Designing an antibody Fv against a DUF1488 domain-containing protein

The target is a DUF1488 domain-containing protein from Burkholderiales: MSTEAFFHDDSGTVRFWVQLDQGHIGAMVRKETLHYRFHPQGVNDDPLATYRDHAAEIDSAVRRRVAAGSAEPILLRDGDIAPRPGAGTGR

The starting Fv, with heavy (HC) and light (LC) chains each numbered sequentially: VH: EVQLVQSGAEVKKPGSSVKVSCKASGYTFSIFSMSWVRQAPGQGLEWMGVINTFLGRINYAQKFQGRVTITADESTSTAYMELSSLRSEDTAVYYCARKKDPFSPNFAYWGQGTLVTVSS VL: NFMLTQPHSVSESPGKTVTISCTRSSGNIGDYFVQWYQQRPGSAPTTVIYEDSLRASGVPDRFSGSIDSSSNSASLTISGLKTEDEADYYCQSSDDDLGIRVFGGGTKLTVL

A model of the two together, with the target as the first chain:
Amino acid sequence: MSTEAFFHDDSGTVRFWVQLDQGHIGAMVRKETLHYRFHPQGVNDDPLATYRDHAAEIDSAVRRRVAAGSAEPILLRDGDIAPRPGAGTGR
Amino acid sequence: EVQLVQSGAEVKKPGSSVKVSCKASGYTFSIFSMSWVRQAPGQGLEWMGVINTFLGRINYAQKFQGRVTITADESTSTAYMELSSLRSEDTAVYYCARKKDPFSPNFAYWGQGTLVTVSS
Amino acid sequence: NFMLTQPHSVSESPGKTVTISCTRSSGNIGDYFVQWYQQRPGSAPTTVIYEDSLRASGVPDRFSGSIDSSSNSASLTISGLKTEDEADYYCQSSDDDLGIRVFGGGTKLTVL
Repeated sequence: MSTEAFFHDDSGTVRFWVQLDQGHIGAMVRKETLHYRFHPQGVNDDPLATYRDHAAEIDSAVRRRVAAGSAEPILLRDGDIAPRPGAGTGR
Repeated sequence: EVQLVQSGAEVKKPGSSVKVSCKASGYTFSIFSMSWVRQAPGQGLEWMGVINTFLGRINYAQKFQGRVTITADESTSTAYMELSSLRSEDTAVYYCARKKDPFSPNFAYWGQGTLVTVSS
Repeated sequence: NFMLTQPHSVSESPGKTVTISCTRSSGNIGDYFVQWYQQRPGSAPTTVIYEDSLRASGVPDRFSGSIDSSSNSASLTISGLKTEDEADYYCQSSDDDLGIRVFGGGTKLTVL
């Protein structure tokens, strides 16, 4: 089983592995969620490239979900990666 | 080839307990959670709970909280479900089930089922 | 929790199309993946649809799944009905924050 992130065309999700203390957890995010968070004005943005460019932030959101009690599989929601106050300063 | 092989049928009296085993093979046991699902005769499927060993997490459906205990033994690749204070309504086929892969949520692999009969 | 409500039974003639609904009582159905299982008497369930609309391996393309956010429901549609489609069908979804899964009550499909 590959540990590299990939885009799953049929579901429209980026699928990726996030390291935890005791292993890795599989996680997913919809291309629409990535688009509206990181490229809201973009045309033809590449979801897999967007994940890779923002992997630290996205992986941290997965770790927060797990720390808050979420169980596999992790499908990130818009609210899981919404701009923080001050961080998204109109971009 | 992923296989889930369960322990044999049991006949139990009300008030007793039953422990069903599910031996897994064909994959690395610790990577996947294991769920338990039951089905009373002529009735629908009921999800009972799940053990996720790599997260150190066990979750139960509210209906079974306090009566069900799910455990696993990684050294033997075996999951267990114990249901206590049995009633006639607990007569059912009990299944273990595993997700398709680390991302997909569907139960793609099922044990053969274990009939537990609770009769007075 | 939440509940998933399905019709108790549906029936239709061979060659026709049937739709089985699955309505979620709380939470947005689009926030969680929906699965559909087929079950014949004496057997464990088998996956027909997973992740809302994906067909499991070996499932013919006459089976399809969909989500309707406005009614907070999922649907399994079977076109070109065949007698072998006669079975019980269950939808399933989750609450990932509570780490639980819920099955719908099941729908008996009769092909007359």

All structures and binding outcomes here are computed predictions, and none has been measured.

1. What happens with HC F103Q in CDR-H3 and LC E51L in CDR-L2? The variant scores far below the starting design. HC F103 originally rests against target F6, R15, F16, W17, G26, A27 and M28, while LC E51 forms a salt bridge with target R15. The variant cannot be placed reliably, so its contacts are unknown, but losing both the ring and the charge is a plausible cause.

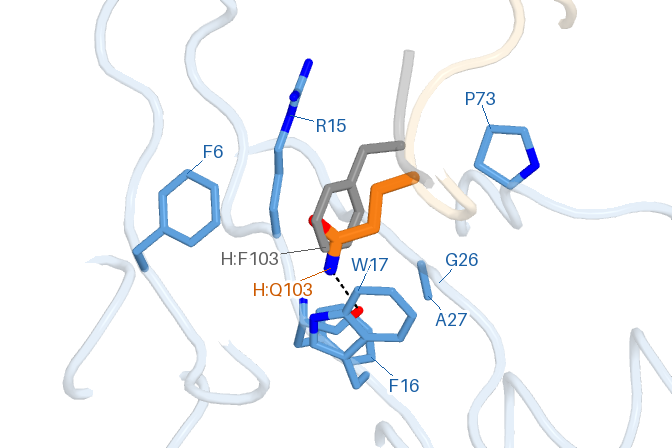
HC F103Q near target F6, R15 and W17, with the old side chain gray, the new one orange and target residues blue. Dashes in these pictures mark polar contacts in a single prediction; the description keeps to bonds found in a majority of the models.

2. How does HC F103Y fare with LC R101K in CDR-L3? It comes out far behind the start in the prediction. The tyrosine gains a hydrogen bond to target W17 but loses packing on A27 and M28, suggesting that its hydroxyl shifts the ring. LC R101 only grazes target E72 and P73, and the lysine grazes E72. Neither substitution can be blamed alone.

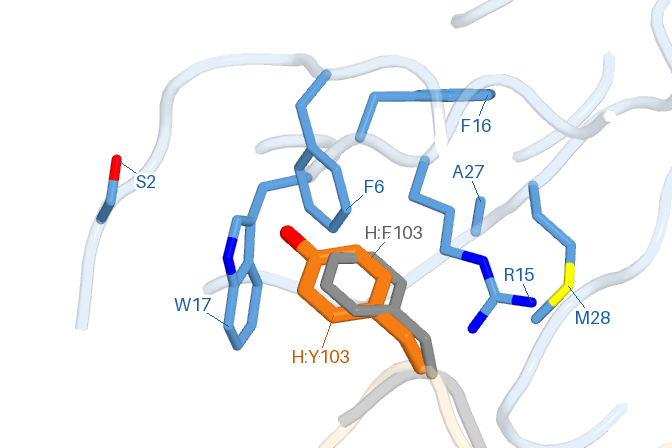
HC F103Y among target F6, R15, W17, A27 and M28.

3. What about LC E51W with LC D97M in CDR-L3? The modelled interaction gets weaker than at the start. Tryptophan trades the salt bridge to target R15 for packing on T13, M28 and L75. Methionine gives up salt bridges to target R65 and R77 and a hydrogen bond to S70. Although LC D96 now pairs with target R77, the new contacts apparently fail to replace the lost ones.

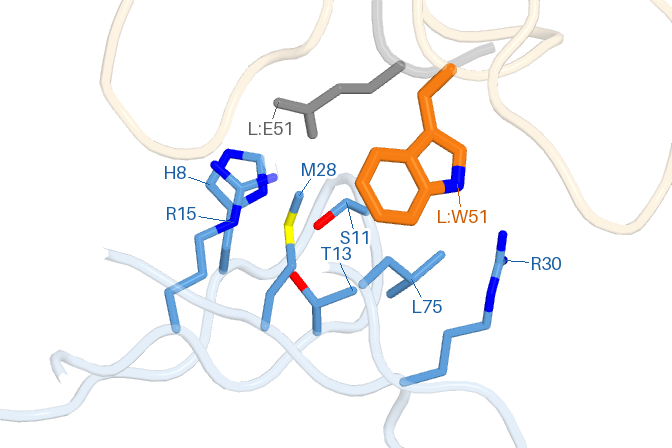
LC E51W near target T13, R15, M28 and L75.

4. What do the polar substitutions LC E51S and LC D97Q do? This variant is predicted to bind far worse than the start, which remains the working design. The serine makes no lasting contact and the glutamine just brushes target A68, so the salt bridges from both positions disappear. HC R57 also loses contacts with target G69 and S70. Polarity alone seems a poor substitute for charge beside these target arginines.

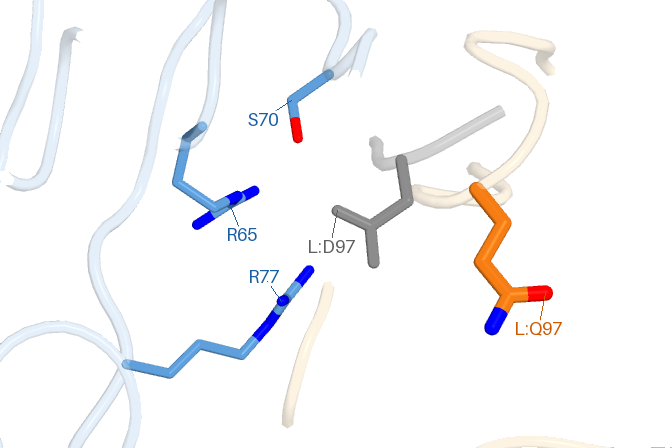
LC D97Q beside target R65, S70 and R77.

5. What follows from HC P102R in CDR-H3 with LC D97I? The pair comes out ahead in the prediction and becomes the working design. The arginine keeps proline's packing on target W17, adds a salt bridge to E72 and hydrogen-bonds to the H24 backbone. The isoleucine loses the aspartate's polar contacts, and HC F54 leaves target I25. The arginine's gains probably outweigh those losses.

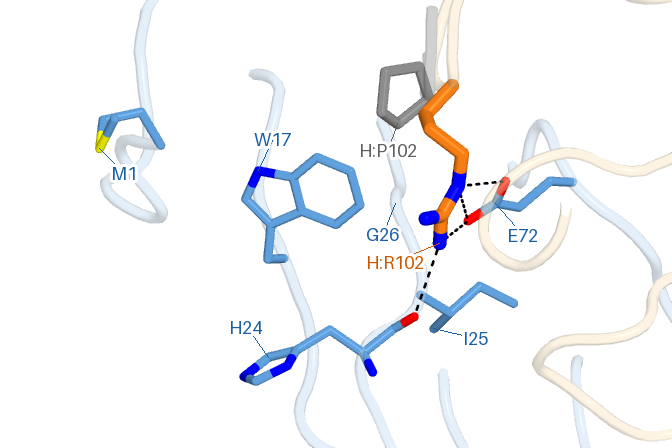
HC P102R with target W17, H24 and E72.

6. Does exchanging the basic residues of CDR-H3, through HC K99R and HC R102K, matter? The variant scores about level with the working design, which is kept. Both positions still form salt bridges with target E72. HC K102 loses contact with target W17 and H24, while HC R99 adds packing on target E72 and P73. Positive charge may matter more here than which side chain supplies it.

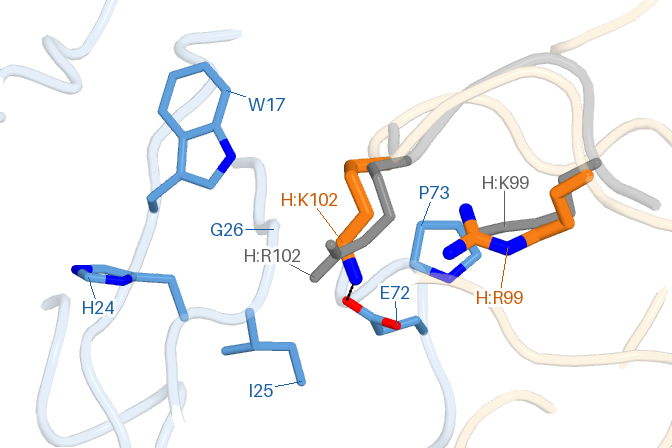
HC R102K and HC K99R around target W17, H24, E72 and P73.

7. What if the reversion HC R102P accompanies HC P105V, also in CDR-H3? Predicted binding is worse than for the working design. Valine lies against target P73 just as proline does. The restored HC P102 keeps target W17 but cannot supply the salt bridge to E72 or the hydrogen bond to H24, which makes it the likelier cause.

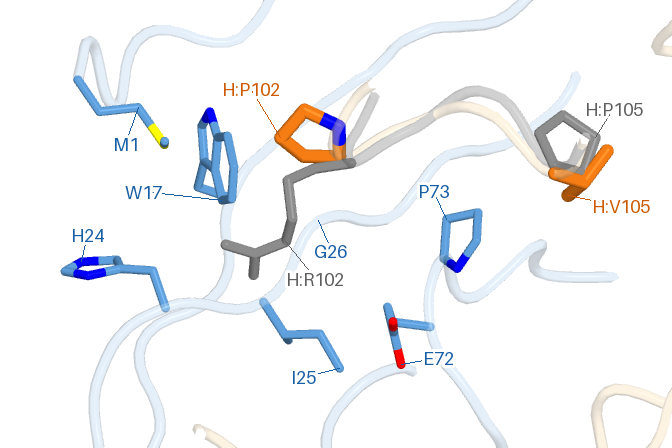
HC R102P and HC P105V near target W17, H24, E72 and P73.

8. How do HC N52M in CDR-H2 and LC Y32E in CDR-L1 compare with the working design? The modelled interaction gets stronger, and both are carried forward. Methionine reaches target A71, whereas asparagine has no stable partner. The glutamate only skims target R65 and L75, much as tyrosine skims L75 and R77, though its charge may suit this basic patch. HC N59 also gains a hydrogen bond to the target G69 backbone. Either substitution could contribute.

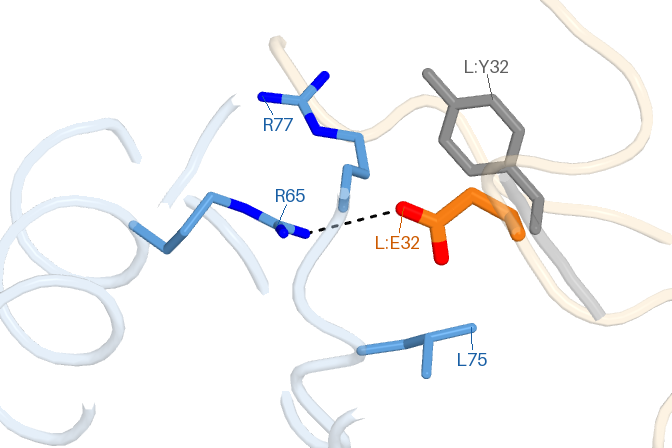
LC Y32E beside target R65, L75 and R77.

9. What is the effect of HC K100E and HC R102L in CDR-H3? Together they score below the working design. HC position 100 makes no consistent contact with either charge. Leucine sits only loosely near target W17 and E72, without arginine's salt bridge or its hydrogen bond to target H24. A purely hydrophobic side chain appears ill suited to a site offering a carboxylate and exposed backbone.

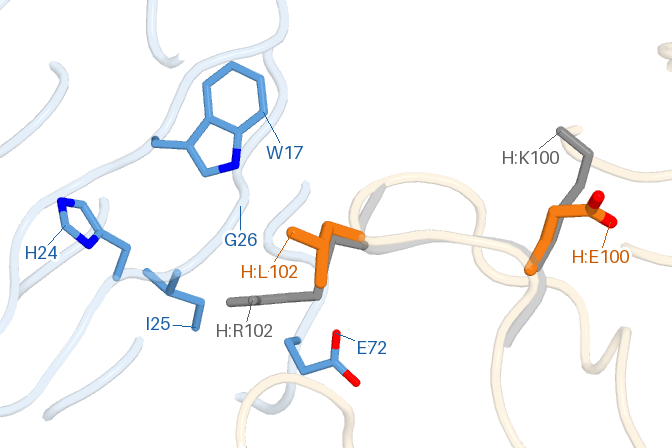
HC R102L and HC K100E with target W17, H24 and E72.

10. Where does HC I58T in CDR-H2 lead when combined with HC D101N and HC P105F in CDR-H3? The variant is predicted to bind better, and all three enter the working design. HC positions 58 and 101 have no settled target contact before or after. Phenylalanine lies against target M28 and P73, where proline now only grazes P73. This hydrophobic packing is the most direct explanation, although LC F33 loses target M28 and the other substitutions may act indirectly.

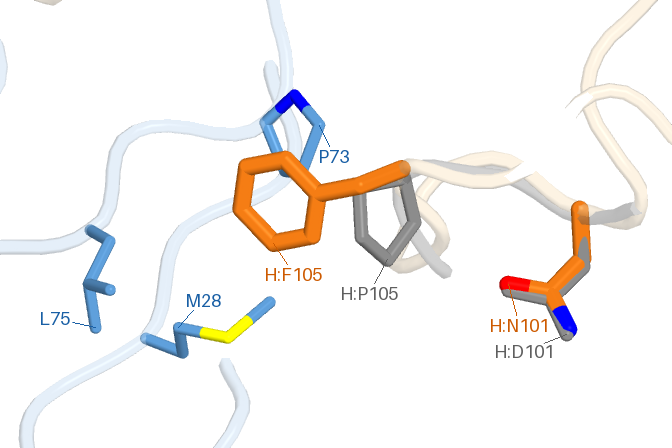
HC P105F and HC D101N with target M28, P73 and L75.

11. What comes of HC F103I with LC F33R in CDR-L1? The variant falls behind the working design in the prediction. The smaller, branched isoleucine keeps part of the ring's footprint but loses target F16 and M28. LC F33 rests on target R30 and L75, and its replacement keeps L75 while putting a positive charge beside R30. HC K99 also loses its salt bridge to target E72. Poorer packing and repulsion may both count.

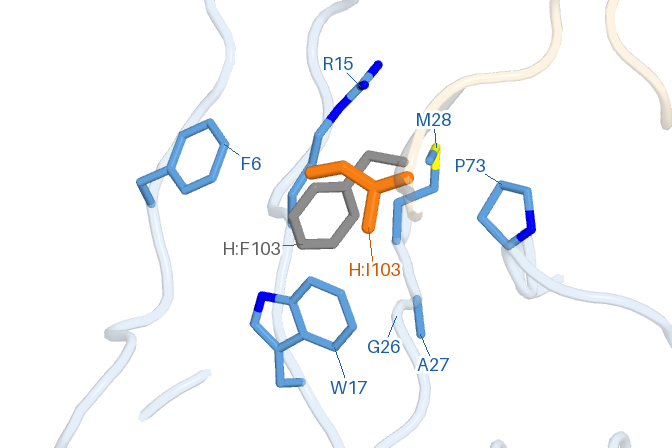
HC F103I among target F6, R15, W17, G26 and M28.

12. How does CDR-H3 respond to HC R102L, HC S104A and HC F105V? The modelled interaction is weaker than in the working design. Leucine retains only target W17, and valine hardly reaches the M28 and P73 surface covered by phenylalanine. HC position 104 brushes target P73 either way. HC K99 loses its salt bridge too, so the drop probably reflects lost charge pairing with target E72 as well as reduced packing.

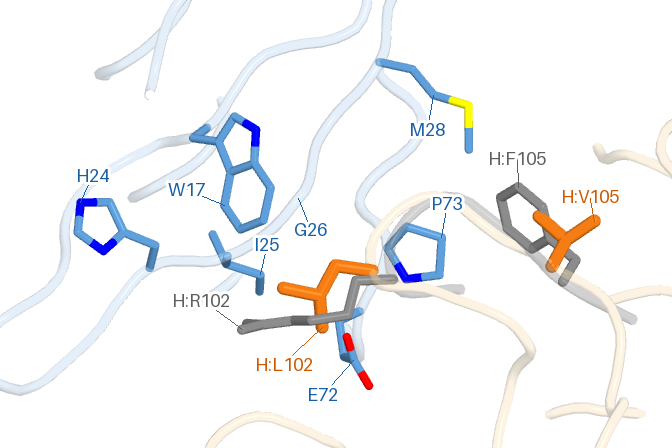
HC R102L and HC F105V near target W17, M28, E72 and P73.

13. What about HC L55V in CDR-H2 together with HC F103Y and LC R101N? This combination scores below the working design. Tyrosine preserves the ring's contacts and adds a hydrogen bond to target W17, so lost ring packing cannot explain this result. Valine touches target L20 instead of I25. LC position 101 loses its hydrogen bond to the target E72 backbone, and HC K99 loses its bonds to that same residue, which may be the main cost.

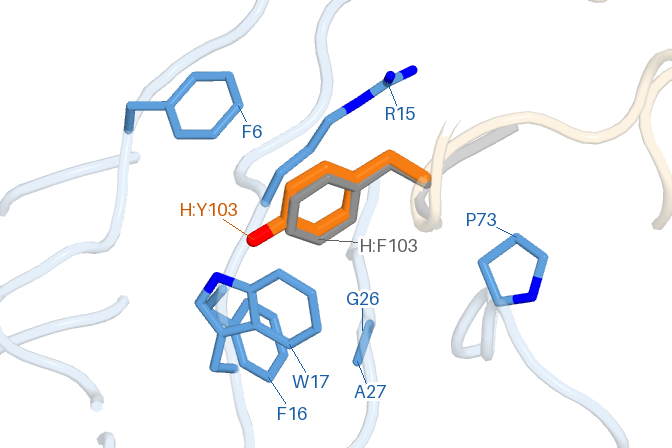
HC F103Y beside target F6, R15, F16 and W17.

14. What if the reversions HC M52N and HC R102P join HC K100G? The variant is predicted to bind worse than the working design. Asparagine gives up methionine's packing on target A71, and proline keeps target W17 while losing H24 and E72. Glycine makes no lasting contact, like the lysine before it, though it could loosen the loop. The contacts lost through the reversions offer the simplest explanation.

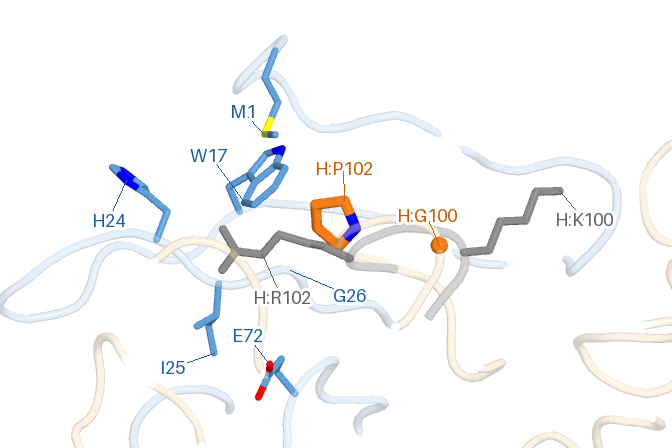
HC R102P and HC K100G with target W17, H24 and E72.

15. How do LC G30V in CDR-L1 and LC E51R fare? They come out far behind the working design in the prediction. Valine loses the hydrogen bond between glycine's backbone and target R30. Arginine replaces the salt bridge to target R15 with neighboring positive charges, and LC L54 loses contact with target D10. Repulsion probably adds to the cost of the missing bonds.

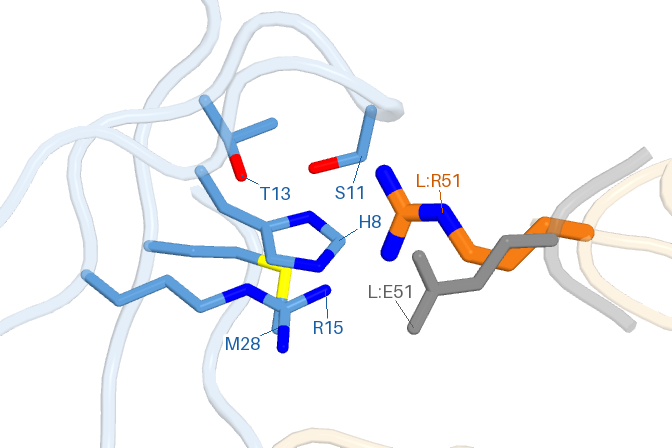
LC E51R near target T13, R15 and M28.

The best design overall is variant 10, which is predicted to bind far better than the start and has a confidently modelled interface. It carries HC N52M, I58T, D101N, P102R and P105F, plus LC Y32E and D97I: VH: EVQLVQSGAEVKKPGSSVKVSCKASGYTFSIFSMSWVRQAPGQGLEWMGVIMTFLGRTNYAQKFQGRVTITADESTSTAYMELSSLRSEDTAVYYCARKKNRFSFNFAYWGQGTLVTVSS VL: NFMLTQPHSVSESPGKTVTISCTRSSGNIGDEFVQWYQQRPGSAPTTVIYEDSLRASGVPDRFSGSIDSSSNSASLTISGLKTEDEADYYCQSSDDILGIRVFGGGTKLTVL

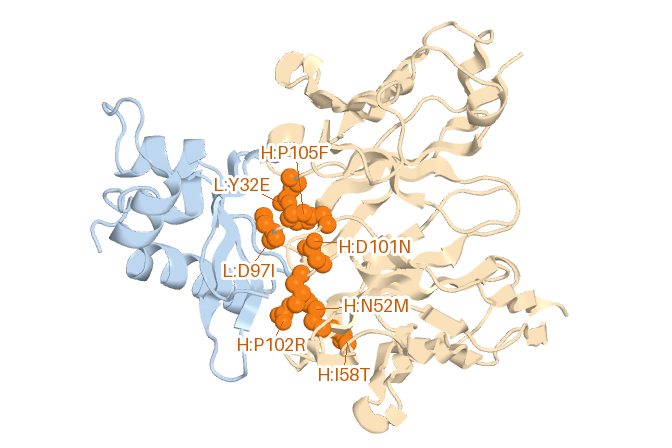
The whole final complex, with the target pale blue, the binder pale orange and side chains that differ from the start as orange spheres.

The predictions favor a CDR-H3 that combines aromatic packing with positive charge, although substitutions always come in groups, so individual roles are inferred. Phenylalanine at HC 103 covers the patch around target F6, R15 and W17, and another at HC 105 covers target M28 and P73. Lysine or arginine at HC 99 and 102 pairs with target E72. In CDR-H2, HC M52 meets target A71, while HC R57 and N59 bond to the nearby target backbone.

On the light chain, the predictions favor acids facing the target's arginines. In the best design, LC E51 pairs with target R15, LC E32 with target R77, and LC D96 with target R65 and R77, which may explain why LC D97 can be spared. LC G30 and F33 engage target R30. The changes to avoid are those found in variants with weaker predicted binding: replacing HC F103 or LC E51, removing the charge at HC 102, shrinking HC F105, and placing arginine beside target R15 or R30.